# Tracing mutations in a minibinder against a Bacillales ASCH domain protein

The surface that the binder covered on its target, an ASCH domain-containing protein from Bacillales, was built from helices, neighboring strands and the loops between them. It mixed aromatic and aliphatic side chains with many acidic ones. The binder was a 66-residue minibinder with three helices, and at the start its first two helices made most of the contact. All structures and binding outcomes described here were computer predictions, not measurements.

Target sequence: MSVNKIEEYWHMYARENELNISVPDAWVFGDGSKEMRDELRGLVVKGTQTGTYVAYCVYGLEGEEIQKFGQYDIVLAGDNTRLAIIKYTEIDFLKMNEVTSDFSRSEGTGDLSYDYWYSERFEFSTWELSPYRLTFAPDLLLIYQTFRVMDVYRDRV

Starting binder sequence: MTRDEFQQRAVAAIRKINAKLAATSDGERISRLKQARKMVVNNRRMPGLSSESQLRMFATADELIA

Structure prediction before any mutation:
């Protein structure tokens, strides 16, 4: 994908939304199918937030900067076509053993959901850390980040 | 590819990218390497990608790294 097409997409979006923010980073995700694009458009209409958890130490190990509240990213399809613009809406730091006090804030709440939530985090974090020969610990520091899909690119044919 | 194969390839790609970033001062090269790294890192964090999508991601990363 040429830089010009990425900048063109951003400038159109930024103008329509009265944003004075430089062109964000772009990265590839997904297949860009009509089905995927329609699903993403549904997320835009609903205003759905999507949340993820990442071990904090992984950012330093991999050399990436932590996303910031209000940061935009441009998402490209696997064929490098323009797909979507996302905005990070929550960036939070929490330890695995402190989540009980903050669990009611989670979108996935429920009586049995804490044990399920912990099990899912344990499994994912173990998998995420294994290439670095690090293991899960109860005081593992996580970053909880959410984003919304703000726009899906449309060809004007 | 298996979950373990994906992780091994992703971390290997990240290490290669970071080694190349440390060895270059060319702005265009740096931009491509950072784009590749962000793509690989972000796709590690979003489980459930199909094997086909994972292979396409690595092919794109290889092009950016080259």
């Amino acid at each position: 994908m040429s830089v010009n097409k990425i900048e063109e997409y951003w400038h159109m979006y930024a103008r329509e939304n009265e944003l004075n923010i430089s062109v964000p980073d772009a990265w590839v995700f997904g297949d860009g199918s009509k089905e995927m694009r329609d699903e993403l458009r549904g997320l835009v209409v609903k205003g759905t937030q999507t949340g993820t958890y990442v071990a904090y130490c992984v950012y330093g190990l991999e050399g990436e900067e932590i996303q910031k509240f209000g940061q935009y990213d441009i998402v490209l399809a696997g064929d490098n076509t323009r797909l979507a613009i996302i905005k990070y809406t929550e960036i939070d730091f929490l330890k695995m053993n402190e989540v009980t006090s903050d669990f009611s804030r989670s979108e996935g709440t429920g009586d049995l959901s804490y044990d399920y939530w912990y099990s899912e985090r344990f499994e994912f974090s173990t998998w995420e850390l294994s290439p670095y020969r690090l293991t899960f610990a109860p005081d593992l520091l996580l970053i909880y980040q959410t984003f919304r899909v703000m726009d899906v690119y449309r060809d004007r044919v | 590819m298996t979950r373990d194969e994906f992780q091994q390839r992703a971390v290997a790609a990240i290490r290669k990218i970071n080694a190349k970033l440390a060895a270059t001062s060319d702005g265009e090269r740096i931009s491509r390497l950072k784009q590749a790294r962000k793509m690989v890192v972000n796709n590690r964090r979003m489980p459930g990608l199909s094997s086909e999508s994972q292979l396409r991601m690595f092919a794109t990363a290889d092009e950016l790294i080259a």

Each trial made a mutation in the binder and compared the result with the parent sequence, meaning the best design up to that point.

## 1. M39A

In the M39A variant, the predicted interaction with the target was preserved. Binder M39, in helix 2, lay against target V28, and alanine still reached that residue. Elsewhere, binder Q35 met target A26, and binder R56 hydrogen-bonded to the backbone of target G78. The long methionine side chain seemed dispensable, although the new contacts may have compensated. The parent sequence was unchanged.

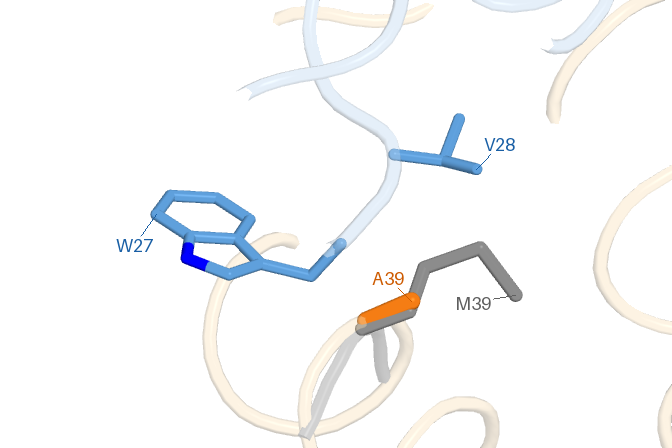
M39A beside target W27 and V28, with the old side chain in gray, the new one in orange and target residues in blue. In every panel, a dashed line is a polar contact in that particular model; the text follows the consensus of the predictions, so the two can differ.

## 2. R37N

Against the target, the R37N form was predicted to perform on a par with the parent sequence. Binder R37, in helix 2, had hydrogen-bonded to the backbone of target G63 and formed a salt bridge with target E64. Asparagine instead hydrogen-bonded to target E64 and the backbone of E62. A neutral polar group could apparently stand in for the charge, but the mutation was not kept.

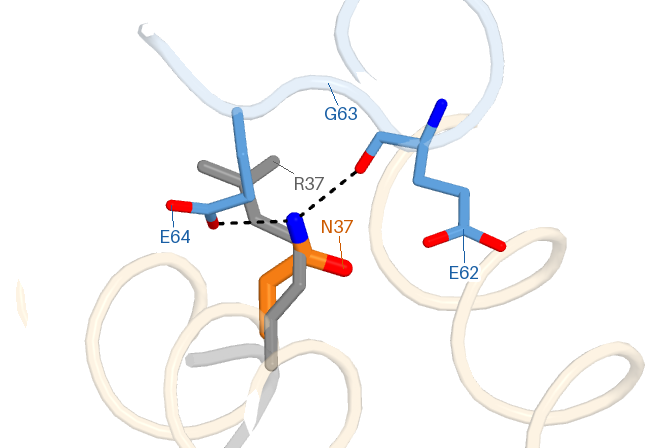
R37N with target E62, G63 and E64.

## 3. Q7Y

The computed affinity of the Q7Y variant declined relative to the parent sequence. Binder Q7, in helix 1, rested on target W127 and P131 and hydrogen-bonded to the W127 backbone. Tyrosine kept that packing, added target E128 and moved the hydrogen bond to the E128 backbone. These contacts did not explain the decline, and glutamine stayed.

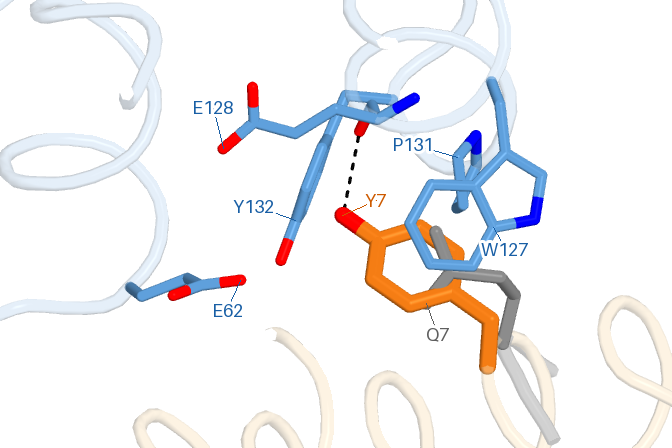
Q7Y among target E62, W127, E128, P131 and Y132.

## 4. A10L

The binder bearing A10L was predicted to stick to the target better than the parent sequence. Neither alanine nor leucine at this helix 1 position made a consistent contact with the target, so direct contacts did not account for the gain. The larger hydrophobic side chain may have improved the binder's own packing. A10L was carried forward.

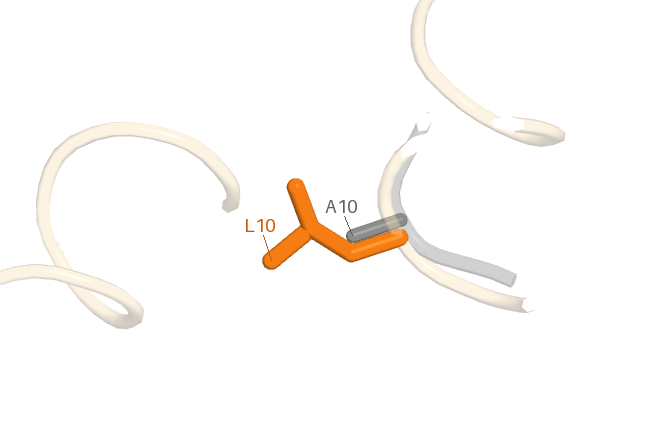
A10L, with no target residue near enough to be drawn.

## 5. S51T

When S51T was modeled, the complex with the target was essentially unaffected. Binder position 51, in helix 3, had no lasting target contact as either serine or threonine. Adding a methyl group there plausibly gave the target little to respond to, and the mutation was set aside.

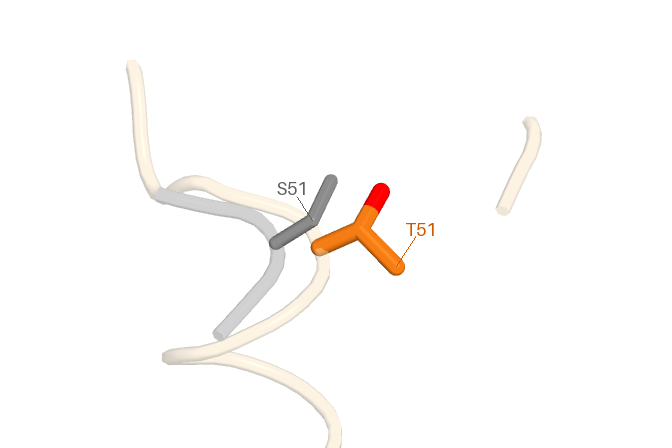
S51T, with no target residue within drawing range.

## 6. R3P

In the R3P variant, the modeled interaction with the target was preserved. In the parent sequence, binder R3, in helix 1, formed a salt bridge with target E123, lay against target W127 and hydrogen-bonded to W127 through its own backbone. Proline lost only the salt bridge, which suggested that this pairing added little. Proline is also often tolerated in the first turn of a helix. The parent sequence kept R3.

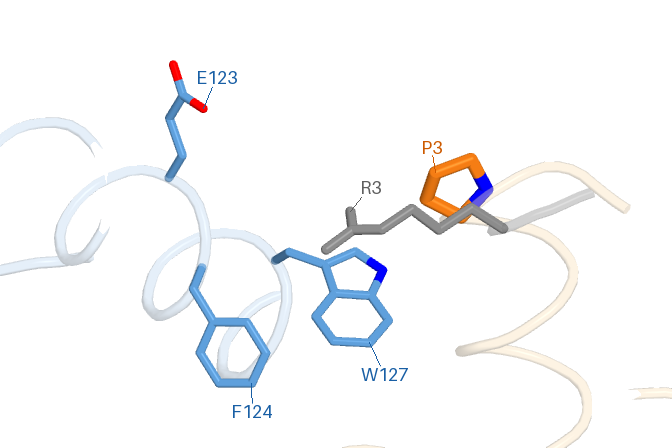
R3P near target E123, F124 and W127.

## 7. R3Y

The R3Y form was predicted to perform far worse against the target than the parent sequence. Tyrosine kept the packing and backbone hydrogen bond with target W127 but lost the salt bridge to target E123. Proline had lost the same bridge without penalty, so that loss could not by itself explain the drop. Ring bulk was a possible cause, though the contacts did not show it. R3Y was discarded.

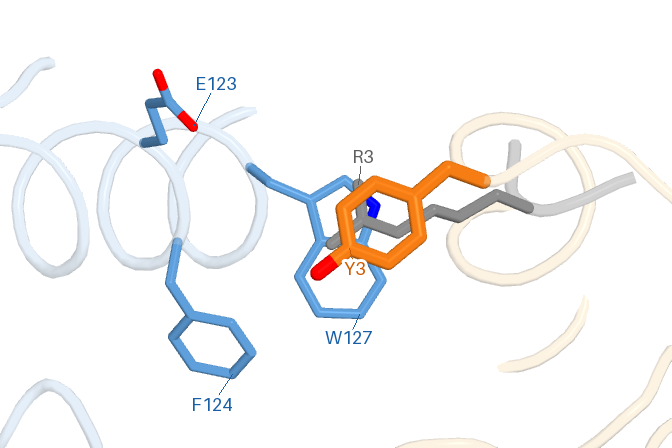
R3Y near target E123, F124 and W127.

## 8. M39Y

In silico, the M39Y variant's affinity declined steeply relative to the parent sequence. Methionine had touched target V28, but the variant could not be placed on the target with confidence, leaving the tyrosine's contacts unknown. Since alanine had been tolerated, one inference was that a rigid ring fitted poorly against this target strand. Methionine stayed.

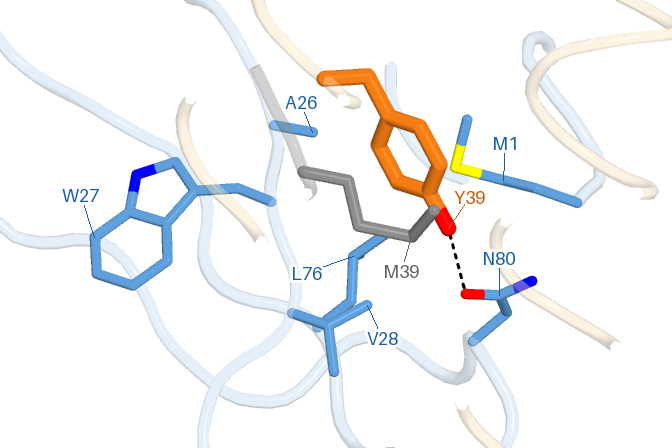
M39Y with target A26, W27, V28, L76 and N80.

## 9. M39F

The binder bearing M39F was expected to stick far less well than the parent sequence. Phenylalanine retained the contact with target V28 and added target W27, while binder R44 and R45 gained salt bridges to target E128. Those gains gave no reason for the decline. Read alongside M39Y, the result implicated the aromatic ring more than the tyrosine hydroxyl. M39F was not kept.

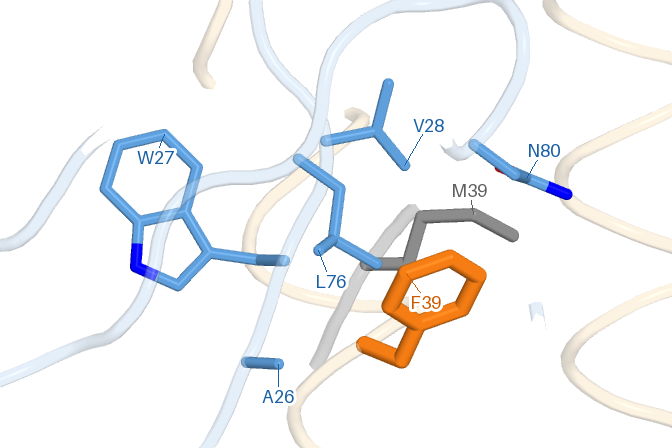
M39F with target A26, W27, V28, L76 and N80.

## 10. Q7D

When Q7D was modeled, the complex was destabilized. Aspartate gave up glutamine's hold on target W127, hydrogen-bonding to target S130 while staying against P131. The binder shifted, losing the hydrogen bond from its R3 backbone to target W127 and the contact between its R45 and target Y59. A short, negative side chain may have been ill suited to the acidic surroundings. The parent sequence was unchanged.

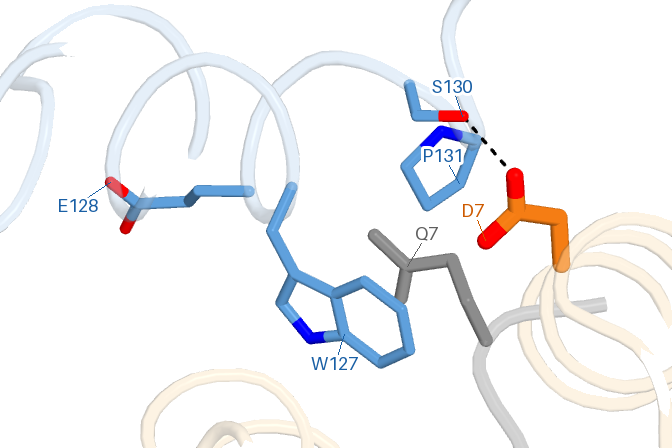
Q7D beside target W127, E128, S130 and P131.

## 11. N43L

In the N43L variant, the predicted interaction was preserved. Binder N43, in helix 2, had hydrogen-bonded to the backbone of target V28 and touched target F29, whereas leucine found no regular partner. The binder moved, so that its K38 left target D25 and its R32 hydrogen-bonded to target N80 and the G78 backbone. Gains and losses may have balanced. N43L was not carried forward.

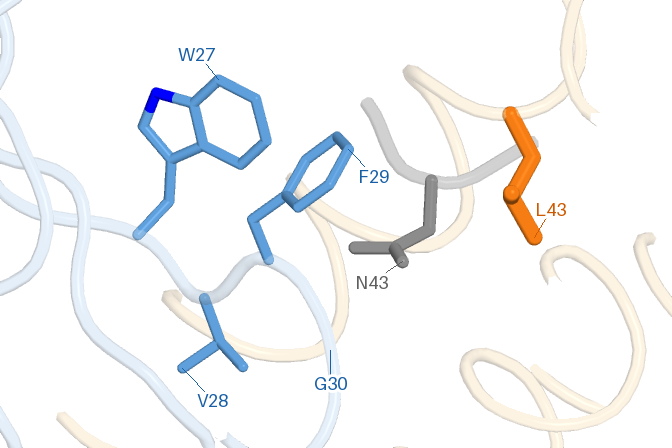
N43L alongside target W27, V28, F29 and G30.

## 12. R45K

Against the target, the R45K form was predicted to perform better than the parent sequence. Binder R45, in helix 2, lay against target V54 and Y59 and hydrogen-bonded to Y59. Lysine instead rested on target T52 and V54 and hydrogen-bonded to target Q67 and Q145. Its slimmer tip may have fitted more easily among these polar groups while preserving the positive charge. R45K joined A10L in the parent sequence.

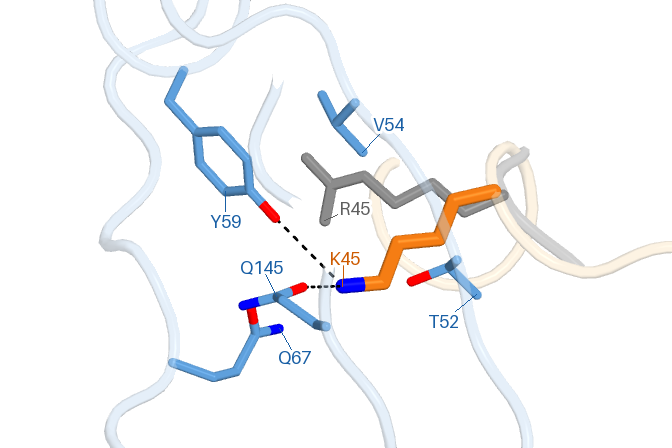
R45K among target T52, V54, Y59, Q67 and Q145.

## 13. T60N

The computed affinity of the T60N variant was on par with that of the parent sequence. Binder T60, in helix 3, only grazed target V28. Asparagine sat more fully against it and hydrogen-bonded to target N80 and the G78 backbone. New hydrogen bonds often merely replace bonds to water, which may be why these brought no clear benefit. Threonine stayed.

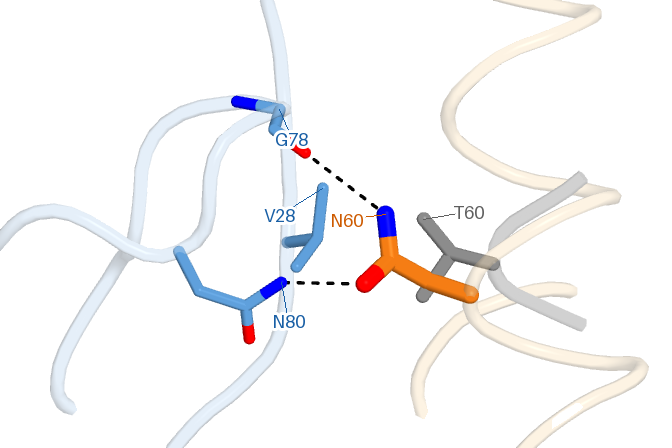
T60N with target V28, G78 and N80.

## 14. Q7R

The binder bearing Q7R was predicted to hold the target better than the parent sequence did. In that parent, binder Q7 touched target W127 and P131 and hydrogen-bonded to the backbone of target E128. Arginine kept all of this, packed against E128 and reached target E62 with a salt bridge. Binder L10 also met target W127, although binder R37 lost its salt bridge to target E64.

Length combined with positive charge, which neither tyrosine nor aspartate offered, probably suited this acidic site. Q7R was carried forward.

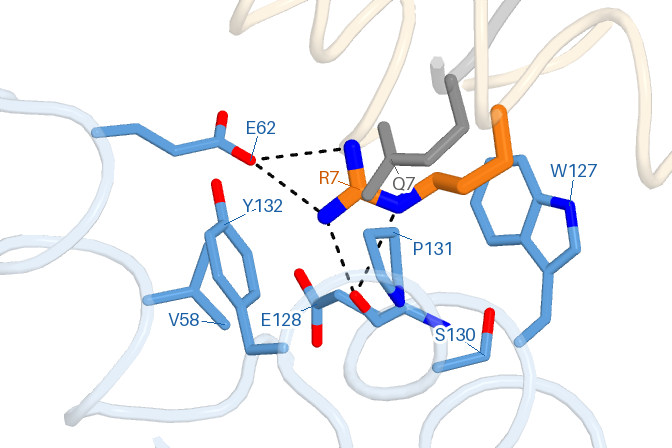
Q7R among target V58, E62, W127, E128 and P131.

## 15. R37Y

When R37Y was modeled, the complex was strongly destabilized. By this stage binder R37 touched target G63 and hydrogen-bonded to its backbone. No reliable arrangement emerged for the variant, so any explanation was tentative. Given that asparagine had been tolerated earlier, a bulky ring beside the target loop was a likelier problem than the lost charge. R37Y was dropped.

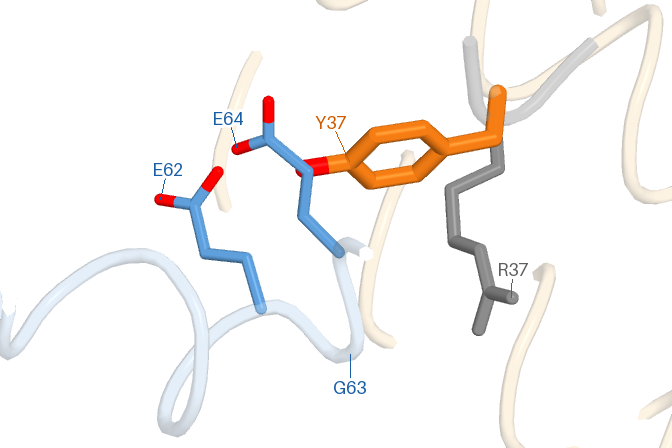
R37Y laid onto the earlier design's pose, beside target E62, G63 and E64.

## 16. K45D

In the K45D variant, the predicted interaction was greatly weakened. In the current parent sequence, binder K45 lay against target V54 and Y59, hydrogen-bonded to Y59 and Q67, and formed a salt bridge with target E64. Aspartate kept the V54 contact and Y59 hydrogen bond but placed a negative charge near target E128. Neighboring binder R44 also lost its salt bridge to E128. Charge repulsion was the likely cause, and lysine stayed.

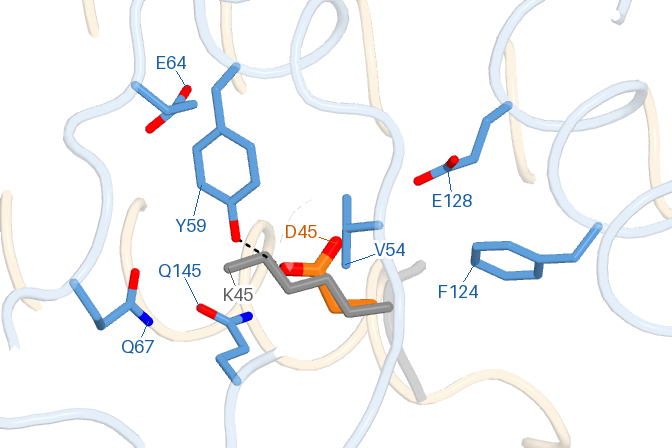
K45D among target V54, Y59, E64, Q67 and E128.

## 17. V11F

The V11F form was predicted to perform far worse against the target than the parent sequence. Binder V11, in helix 1, sat against target P131. The variant's placement was too uncertain to assign contacts, but a large ring may have kept the helices from approaching closely. V11F was not kept.

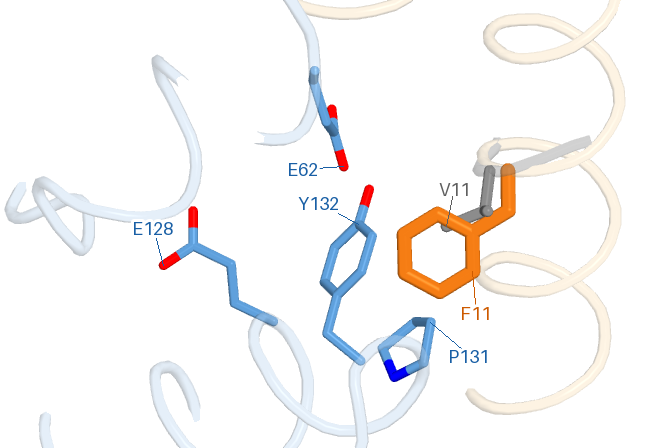
V11F laid onto the earlier design's pose, near target E62, E128, P131 and Y132.

## 18. V41F

In silico, the V41F variant's affinity declined relative to the parent sequence. Binder V41, in helix 2, touched target E64, while phenylalanine also reached target V54, V58, Y59 and E62. Binder R37 and K38 gained salt bridges to target E64, but binder R44 lost its own, along with its packing against target V58 and E128. The ring may have displaced R44 at a net cost. Valine stayed.

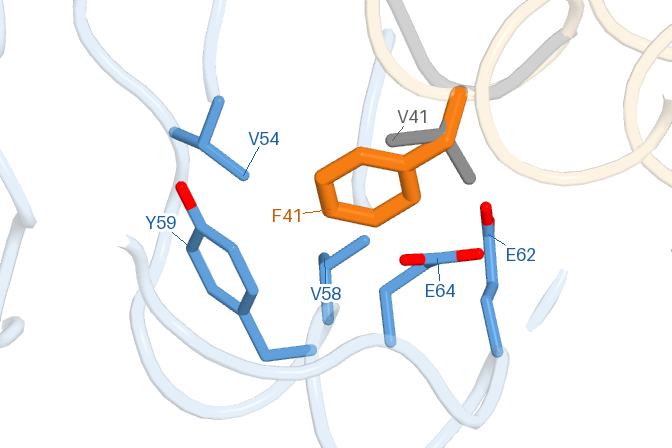
V41F among target V54, V58, Y59, E62 and E64.

## The resulting design

The best design combined A10L, R45K and Q7R. It was predicted to bind far better than the starting binder, and its interface was modeled with confidence.

Final binder sequence: MTRDEFRQRLVAAIRKINAKLAATSDGERISRLKQARKMVVNNRKMPGLSSESQLRMFATADELIA

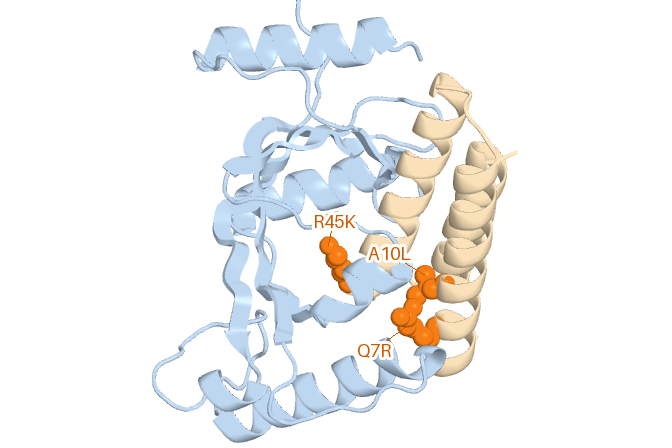
The whole final complex, with the target in pale blue, the binder in pale orange and the side chains changed by Q7R, A10L and R45K as orange spheres.

## What this target wants from a binder

The predictions favored long, positive side chains facing the target's acidic patch. Binder R7 paired with target E62, binder K45 with target E64, and binder R44, which was never mutated, with target E62, E64 and E128. Shape seemed to matter too, since lysine outperformed arginine at binder position 45.

Around these charges, binder positions 3, 6, 7 and 10 covered target W127, with leucine favored over alanine at 10. Compact valines were preferred to phenylalanine at binder positions 11 and 41. Binder position 37 accepted arginine or asparagine, and position 39 methionine or alanine. In the final model helix 3 also gathered around target D31, though no trial tested that contact.

The predictions disfavored aspartate at binder positions 7 and 45, and every aromatic replacement tried, at positions 3, 7, 11, 37, 39 and 41. Extra contacts alone were a poor guide to predicted affinity, which favored flexible basic residues toward the target's glutamates and modest bulk around them.